# Reading a minibinder interface, change by change

The starting design is an 85-residue minibinder that lays helices 1 and 3 against its target, a phosphoadenosine phosphosulfate reductase family protein. Nothing here has been assayed: structures and effects on binding are all a model's predictions.

Target sequence: MTPIDHANEVIASVRQKTDRAILFYSCGKDSEVLLDLMAPHFKEIVCVFMYFVKGLDHIDNYLRAVKARYANVTILQVPHWTLTRVLRCGLYCIPNPNVKLLSLKDVDESVRMKTGISYSFYGMKQSDGMNRCLMLRGYENEAISNTNKVYPLSKWKKSDVMAYIKAKKLPEPISYNKNKSQGLTFLPEVFDYLRRHYPQDLEKIYKVFPLSRNILLRYDEEKRAAAQIQAK

Starting design: GPMTRDEAEDERLRINRRVFRIAQRSFSLLEAEDYESAEKILLDLIEILKEEDRESIFEENKRRIRRIISSVKEELEMVQEKLRQ

Folding the sequences together gives this model.
Amino acid sequence: MTPIDHANEVIASVRQKTDRAILFYSCGKDSEVLLDLMAPHFKEIVCVFMYFVKGLDHIDNYLRAVKARYANVTILQVPHWTLTRVLRCGLYCIPNPNVKLLSLKDVDESVRMKTGISYSFYGMKQSDGMNRCLMLRGYENEAISNTNKVYPLSKWKKSDVMAYIKAKKLPEPISYNKNKSQGLTFLPEVFDYLRRHYPQDLEKIYKVFPLSRNILLRYDEEKRAAAQIQAK
Amino acid sequence: GPMTRDEAEDERLRINRRVFRIAQRSFSLLEAEDYESAEKILLDLIEILKEEDRESIFEENKRRIRRIISSVKEELEMVQEKLRQ
């Protein structure tokens, strides 16, 4: 059975139980492919984007285009579950002890309650790493958990995803100087990309994470120092 | 003076980068429901942070490190509760 045959089998089996689905949509290549596979099957797909910083223009523009492409898509934006840990610990910001720690399970359950949908789709695959492989191999058909989490790309490799994107002429997923981040990673290369292409988004990031301003300052200093050493 | 302030900010940036990188590994393990491996990473992170606390000469940085330790311990407790179930 090919990876795409397995994905279609998984989607079809869930479609027999519900005509509405939740998709955790990261704007990355995997979730883009998964949305395209799901769109012909469901009456409504609620795409949940988990943000680190609300209202980033480059994200909102991308999500608007997604909703325009698929008539049955509804966009729901919620805080990323890991953001609670970053804010509470004070990574790149002043620690906020009042932030309640949430898990991915908490976010999933909250979205199910809000929408009335009982099935959540995720673009994770066994090829993403050993932990993902072990998790998914233990599920029904290697794709369906006992809590209705569904992983149709389970048996896909990166090459299968990229081939699908090319064959279907899907738009370029969000990329930051070819970094694979599905969100804010506090990497100098990502901040450099935002400085050049979306400076207003970088300012929004600085409002939430003021201590991250030093990332580009140190990056620029390192580049100047490296250039001076090579010139000697 | 100005050099001491810059050193405190550089230390905070270095610590933030180190902690975030390790925390991202624990996030992946939690997504995979690998609570045994997550526990090991969180315990290691606490020890790293205790060392950073001992080595820092900047009181504000020590306070931030201790708040991070407190939050990591809270996460560790939740993971350990999952392991007892």

On helix 1, binder Leu13, Asn16, Val19 and Phe20 cover a largely hydrophobic surface around target Leu91 and Tyr92, while binder Phe27, Leu30 and Glu31 gather around target Trp81. Helix 3 rests on target Cys89 and forms salt bridges with target Arg85 and Arg88. Each step alters the working design, meaning the best so far, and is judged against it.

## Step 1: R64A and E74F

Binder Arg64 hydrogen-bonds to the backbone of target Cys93, and binder Glu74 pairs with target Arg88. Replacing both brings a large predicted loss, with no reliable placement of the binder. Neither new side chain can make those polar bonds, a likely cause, though their effects cannot be separated.

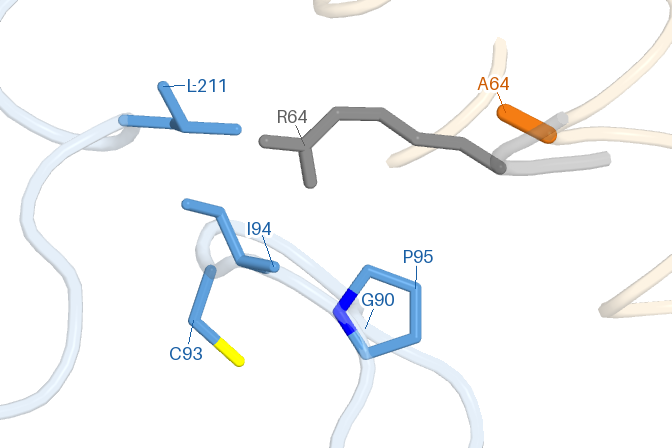
R64A near target Cys93 and Pro95, with the old side chain gray, the new one orange and target residues blue. Only one of the repeated predictions is pictured each time, with dashes for its possible hydrogen bonds; the discussion ignores those that don't recur across predictions.

## Step 2: F20K

Binder Phe20 lies against target Val86, Leu91, Thr185 and Phe186. The predicted loss is large, and the binding geometry becomes uncertain. Lysine probably pays heavily for bringing a charge into this mostly nonpolar patch.

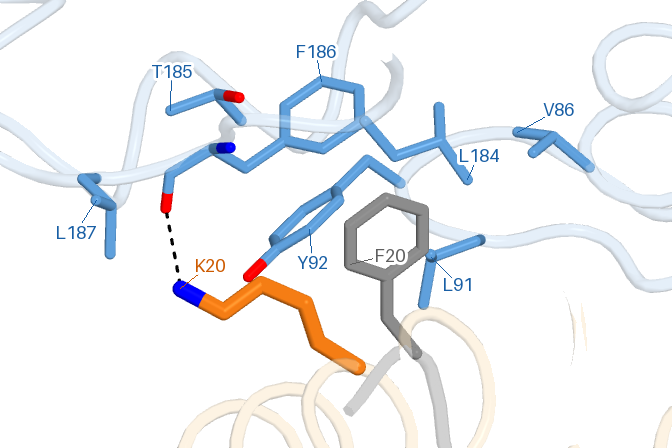
F20K among target Val86, Leu91, Thr185 and Phe186.

## Step 3: E74L and M78V

Binder Glu74 bridges to target Arg88, while binder Met78 grazes target Arg85 and Leu101. The result is a predicted loss, without a dependable structure. Leucine cannot pair with arginine, which may explain it, but the shorter side chain at 78 could contribute.

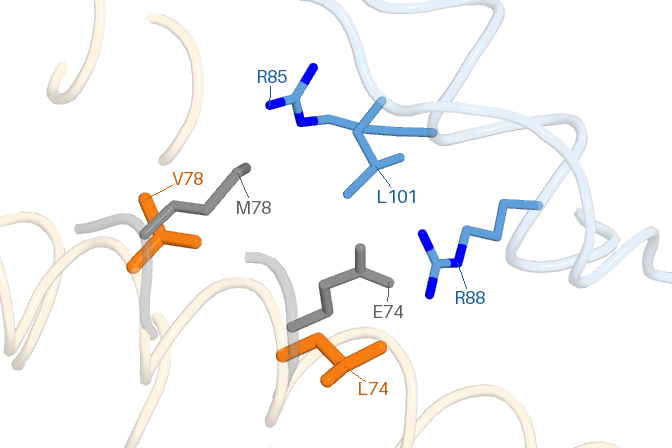
E74L and M78V beside target Arg85, Arg88 and Leu101.

## Step 4: R12Q and R17Q

Binder Arg12 has no lasting contact, and binder Arg17 only brushes target Tyr92, Pro188 and Ile215. This pair gives a predicted gain and enters the working design.

Gln12 remains free, and Gln17 just reaches target Tyr92, so contacts do not explain the gain. Removing positive charge near an arginine-rich target surface may ease repulsion.

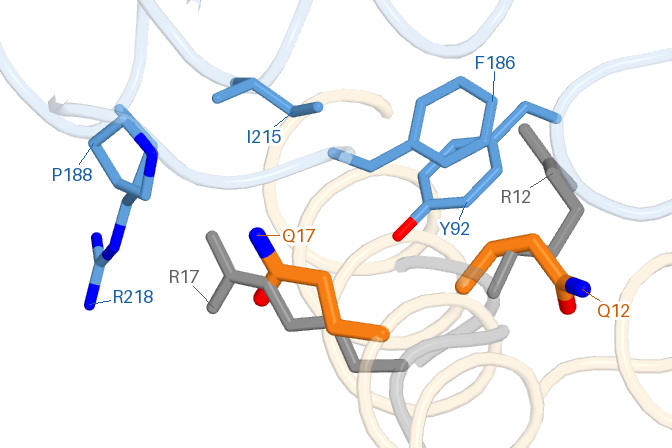
R12Q and R17Q with target Tyr92, Pro188, Ile215 and Arg218.

## Step 5: E31V and E75Q

Binder Glu31 touches target Trp81 and Met124 and pairs with target Arg132. Binder Glu75 lies along target Arg85 in a salt bridge. A large predicted loss follows, leaving no trustworthy pose. Both negative charges disappear and valine has less reach, so either change could be responsible.

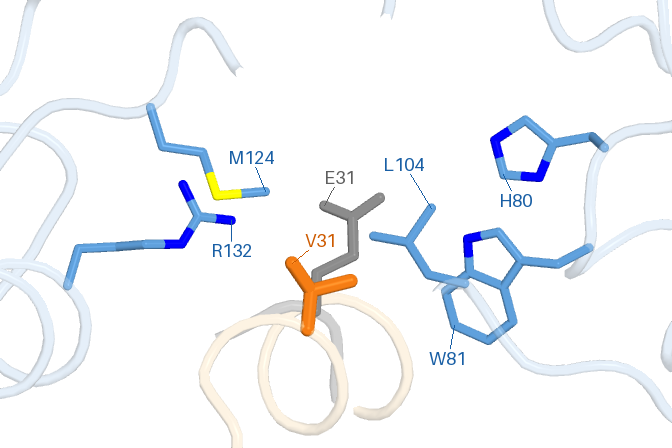
E31V near target Trp81, Met124 and Arg132.

## Step 6: Q17L and R64E

Binder Gln17 skims target Tyr92, and binder Arg64 bonds to the backbone of target Cys93. Together the changes produce a large predicted loss and an unresolved binding mode. Glutamate cannot donate a hydrogen bond to a backbone carbonyl. Read with step 1, this suggests Arg64 matters, although neither step isolates it.

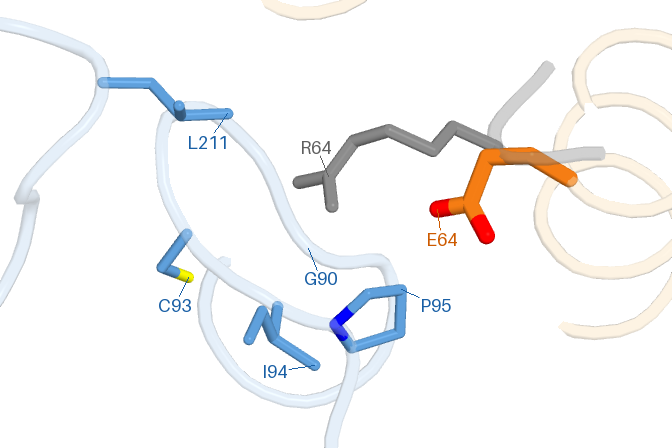
R64E beside target Gly90, Cys93 and Pro95.

## Step 7: Q17F and E75L

Binder Gln17 has only its light touch on target Tyr92, whereas binder Glu75 pairs with target Arg85. The predicted loss is again large, and the binder cannot be placed with confidence. Losing the acid at 75 is the feature shared with step 5, though a bulky ring at 17 might also interfere.

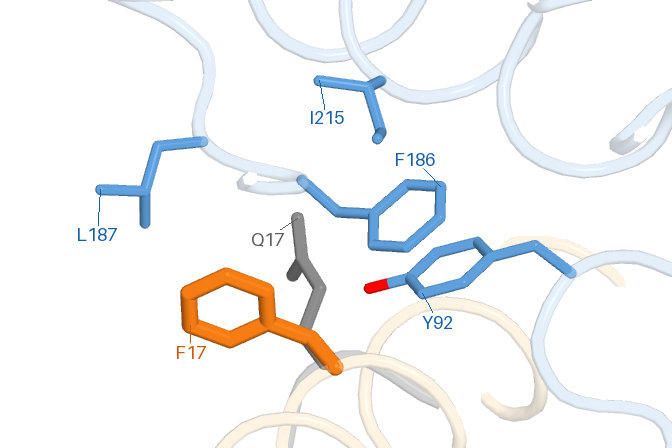
Q17F, laid onto the earlier design's pose, near target Tyr92, Phe186 and Ile215.

## Step 8: S71V

Binder Ser71, on helix 3, sits against target Cys89. Valine brings a large predicted gain and is carried forward.

Val71 keeps that contact and adds target Arg88 and Leu101. It probably fills a nonpolar space that the small, polar serine leaves open. Elsewhere, binder Glu31 and Glu33 gain hydrogen bonds to target Trp81 and Tyr139 respectively, while binder Asp10 loses its bridge to target Arg218.

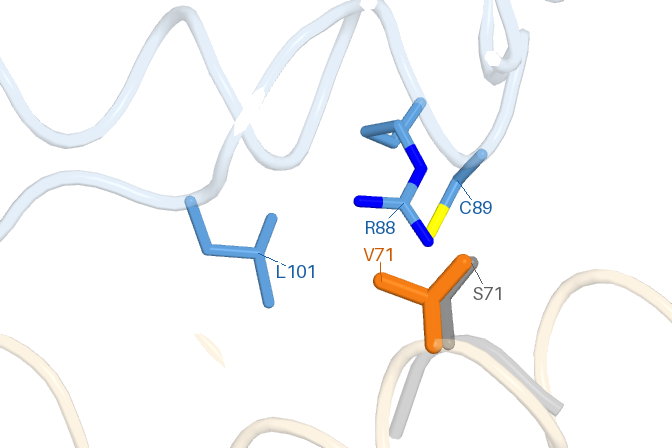
S71V among target Arg88, Cys89 and Leu101.

## Step 9: Q24S and R67Y

Binder Gln24 scarcely meets target Thr185, and binder Arg67 rests on target Pro95. Predicted binding is about level, so the working design stays.

Ser24 makes no stable contact. Tyr67 covers target Cys89 and Pro95 and hydrogen-bonds to the backbone of target Arg88, but binder Leu13 and Asn16 lose some contacts, perhaps offsetting this.

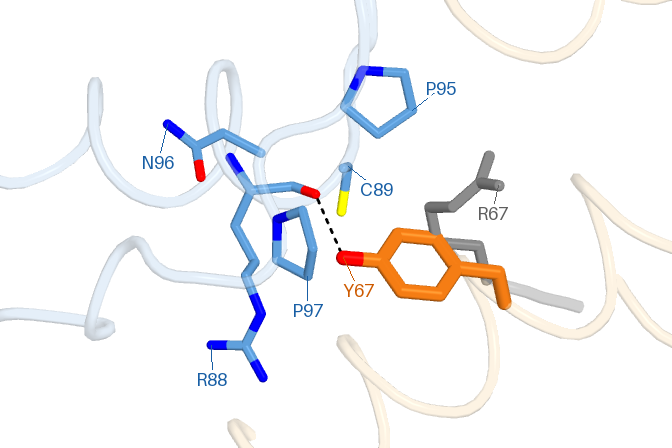
R67Y beside target Arg88, Cys89 and Pro95.

## Step 10: L30Q

Binder Leu30 leans on target Trp81. The change makes little predicted difference and is not kept. Gln30 hardly reaches the ring, suggesting that this contact contributes little.

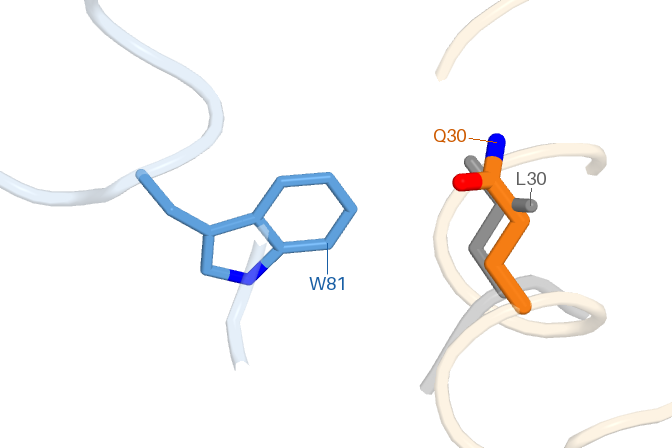
L30Q next to target Trp81.

## Step 11: E31M and I68Y

Binder Glu31 now contacts target Trp81, Leu104 and Met124, with a hydrogen bond to the tryptophan and a salt bridge to target Arg132. Binder Ile68 touches target Cys89 and Leu91. There is no clear predicted gain or loss, and neither change is adopted.

Met31 and Tyr68 retain the packing, although the polar bonds at 31 vanish. Those bonds may be dispensable when a long, flexible side chain fills the site, unless Tyr68 is compensating.

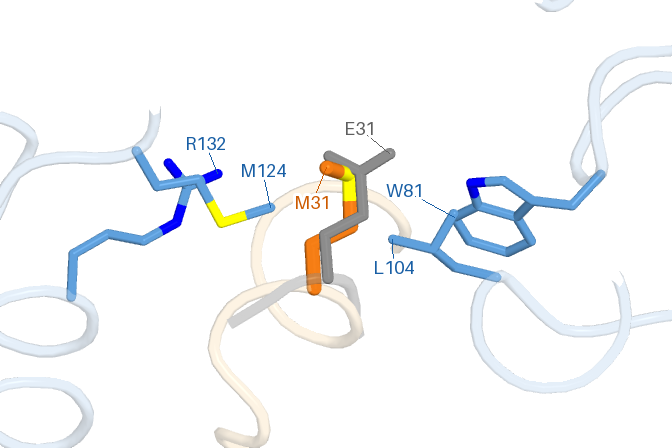
E31M among target Trp81, Leu104, Met124 and Arg132.

## Step 12: E31Q and E74L

Binder Glu31 bonds to target Trp81 and Arg132, while binder Glu74 pairs with target Arg88 and touches target Leu101. This variant suffers a large predicted loss.

Gln31 keeps its packing but loses the polar bonds, and Leu74 only grazes its neighbours. Since Met31 gives up the same bonds without evident cost, the missing bridge at 74 is the likelier cause, consistent with steps 1 and 3.

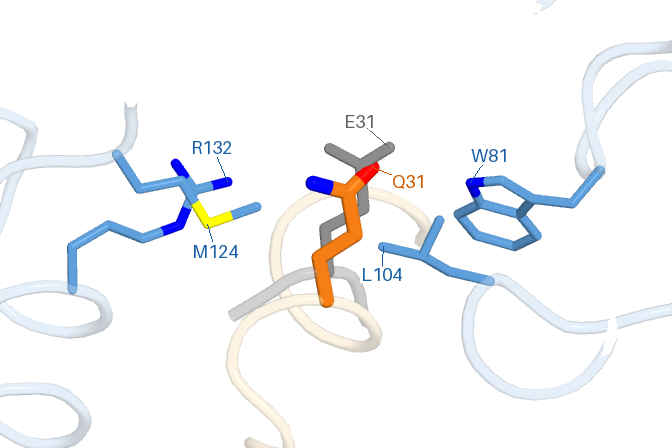
E31Q with target Trp81, Leu104, Met124 and Arg132.

## Step 13: E31F and A32L

Binder Glu31 occupies its site by target Trp81 and Arg132, and binder Ala32 meets target Asn131. The larger residues give a predicted loss.

Phe31 contacts target Leu104, Tyr122 and Met124 but leaves Trp81 and Arg132. Leu32 spreads over target Met124, Asn131, Arg132 and Met135, while binder Glu33 and Asp34 lose contacts. The added bulk may displace the adjoining binder loop.

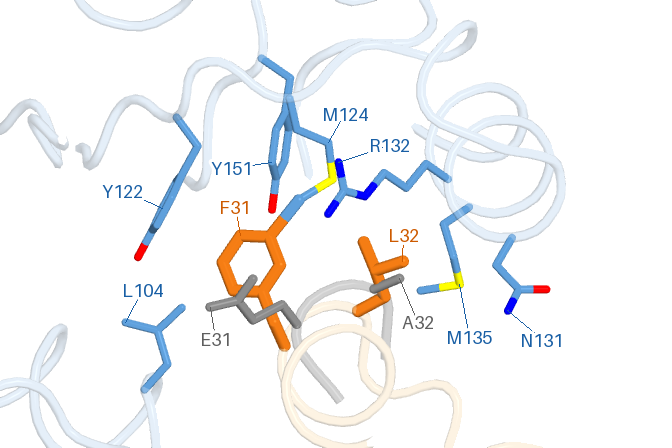
E31F and A32L near target Leu104, Tyr122, Met124 and Asn131.

## Step 14: N16T and K82A

Binder Asn16 lies on target Leu91 and Tyr92, hydrogen-bonding to the leucine's backbone. Binder Lys82 sits near the like charge of target Lys105. The prediction hardly moves, and the working design stands.

Thr16 keeps the packing without the bond, and Ala82 has no persistent contact. A lost bond and relieved repulsion may cancel, or both may be minor.

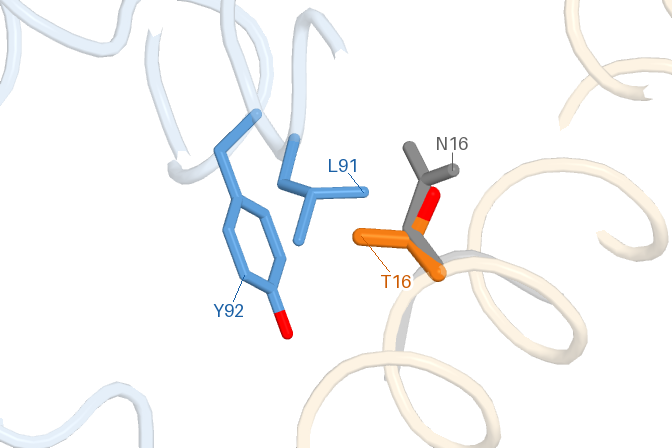
N16T against target Leu91 and Tyr92.

## Step 15: A23L and L29A

Binder Ala23 makes no consistent contact, and binder Leu29 touches target Asn131. The outcome is a predicted gain, and both changes are retained.

Leu23 lightly meets target Cys89 and Leu91, and Ala29 only brushes target Asn131. Binder Gln12 now reaches target Leu211, and binder Asn16 bonds to the backbone of target Tyr92. Helix 1 may settle more favorably, but neither change can be credited alone.

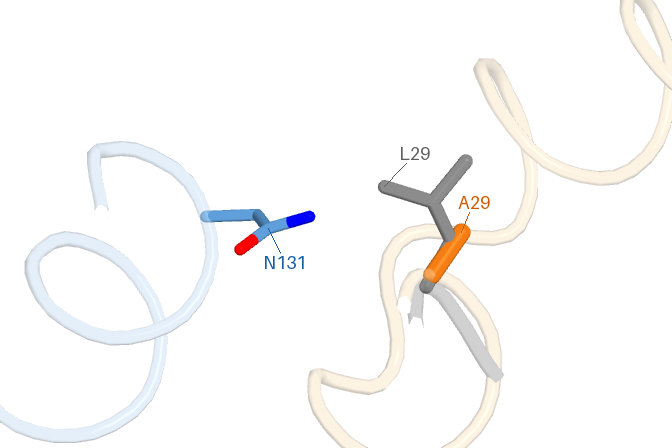
L29A beside target Asn131.

## Step 16: F20L and E75D

Binder Phe20 contacts target Val86, Leu91 and Phe186, and binder Glu75 pairs with target Arg85. Predicted binding is essentially unchanged, so the pair is set aside.

Leu20 still meets target Leu91 and Phe186, and Asp75 preserves the salt bridge. Compared with steps 2, 5 and 7, this suggests that chemical class matters more here than exact shape.

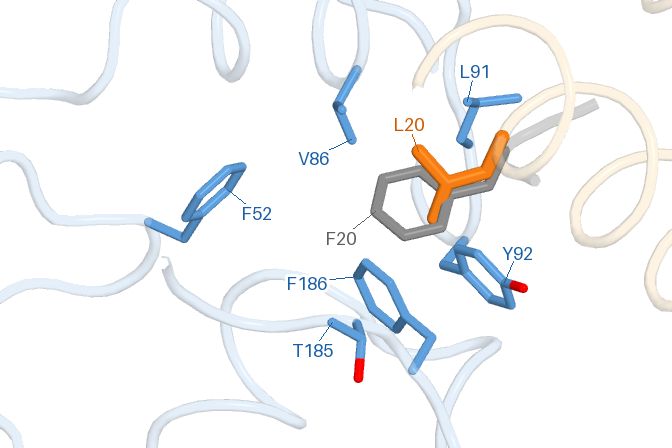
F20L among target Val86, Leu91 and Phe186.

## What this target wants

The best design carries R12Q, R17Q, A23L, L29A and S71V, a large predicted gain over the start.

Final design: GPMTRDEAEDEQLRINQRVFRILQRSFSALEAEDYESAEKILLDLIEILKEEDRESIFEENKRRIRRIISVVKEELEMVQEKLRQ

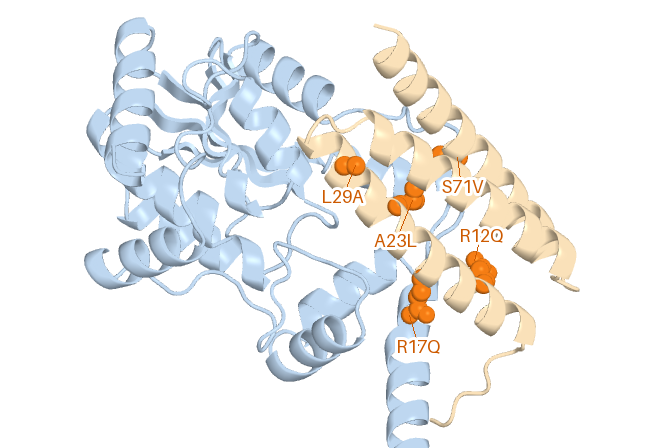
The final complex, with the target pale blue, the binder pale orange and side chains that differ from the start as orange spheres.

The predictions favor a hydrophobic residue at binder position 20, against target Leu91 and Phe186, and valine at 71, against target Arg88, Cys89 and Leu101. Single changes support both. Paired changes point to acids at binder 74 and 75, facing target Arg88 and Arg85, and to arginine at binder 64 for the backbone of target Cys93. They also favor glutamines over arginines at binder 12 and 17, and leucine at 23 together with alanine at 29.

Binder position 31 appears to suit glutamate or methionine, packed against target Trp81, while binder 16, 24, 30, 67, 68 and 82 tolerate the substitutions tried. The predictions argue against lysine at 20, removing the acids at 74 and 75, replacing Arg64, and adding bulk at 31 and 32 together.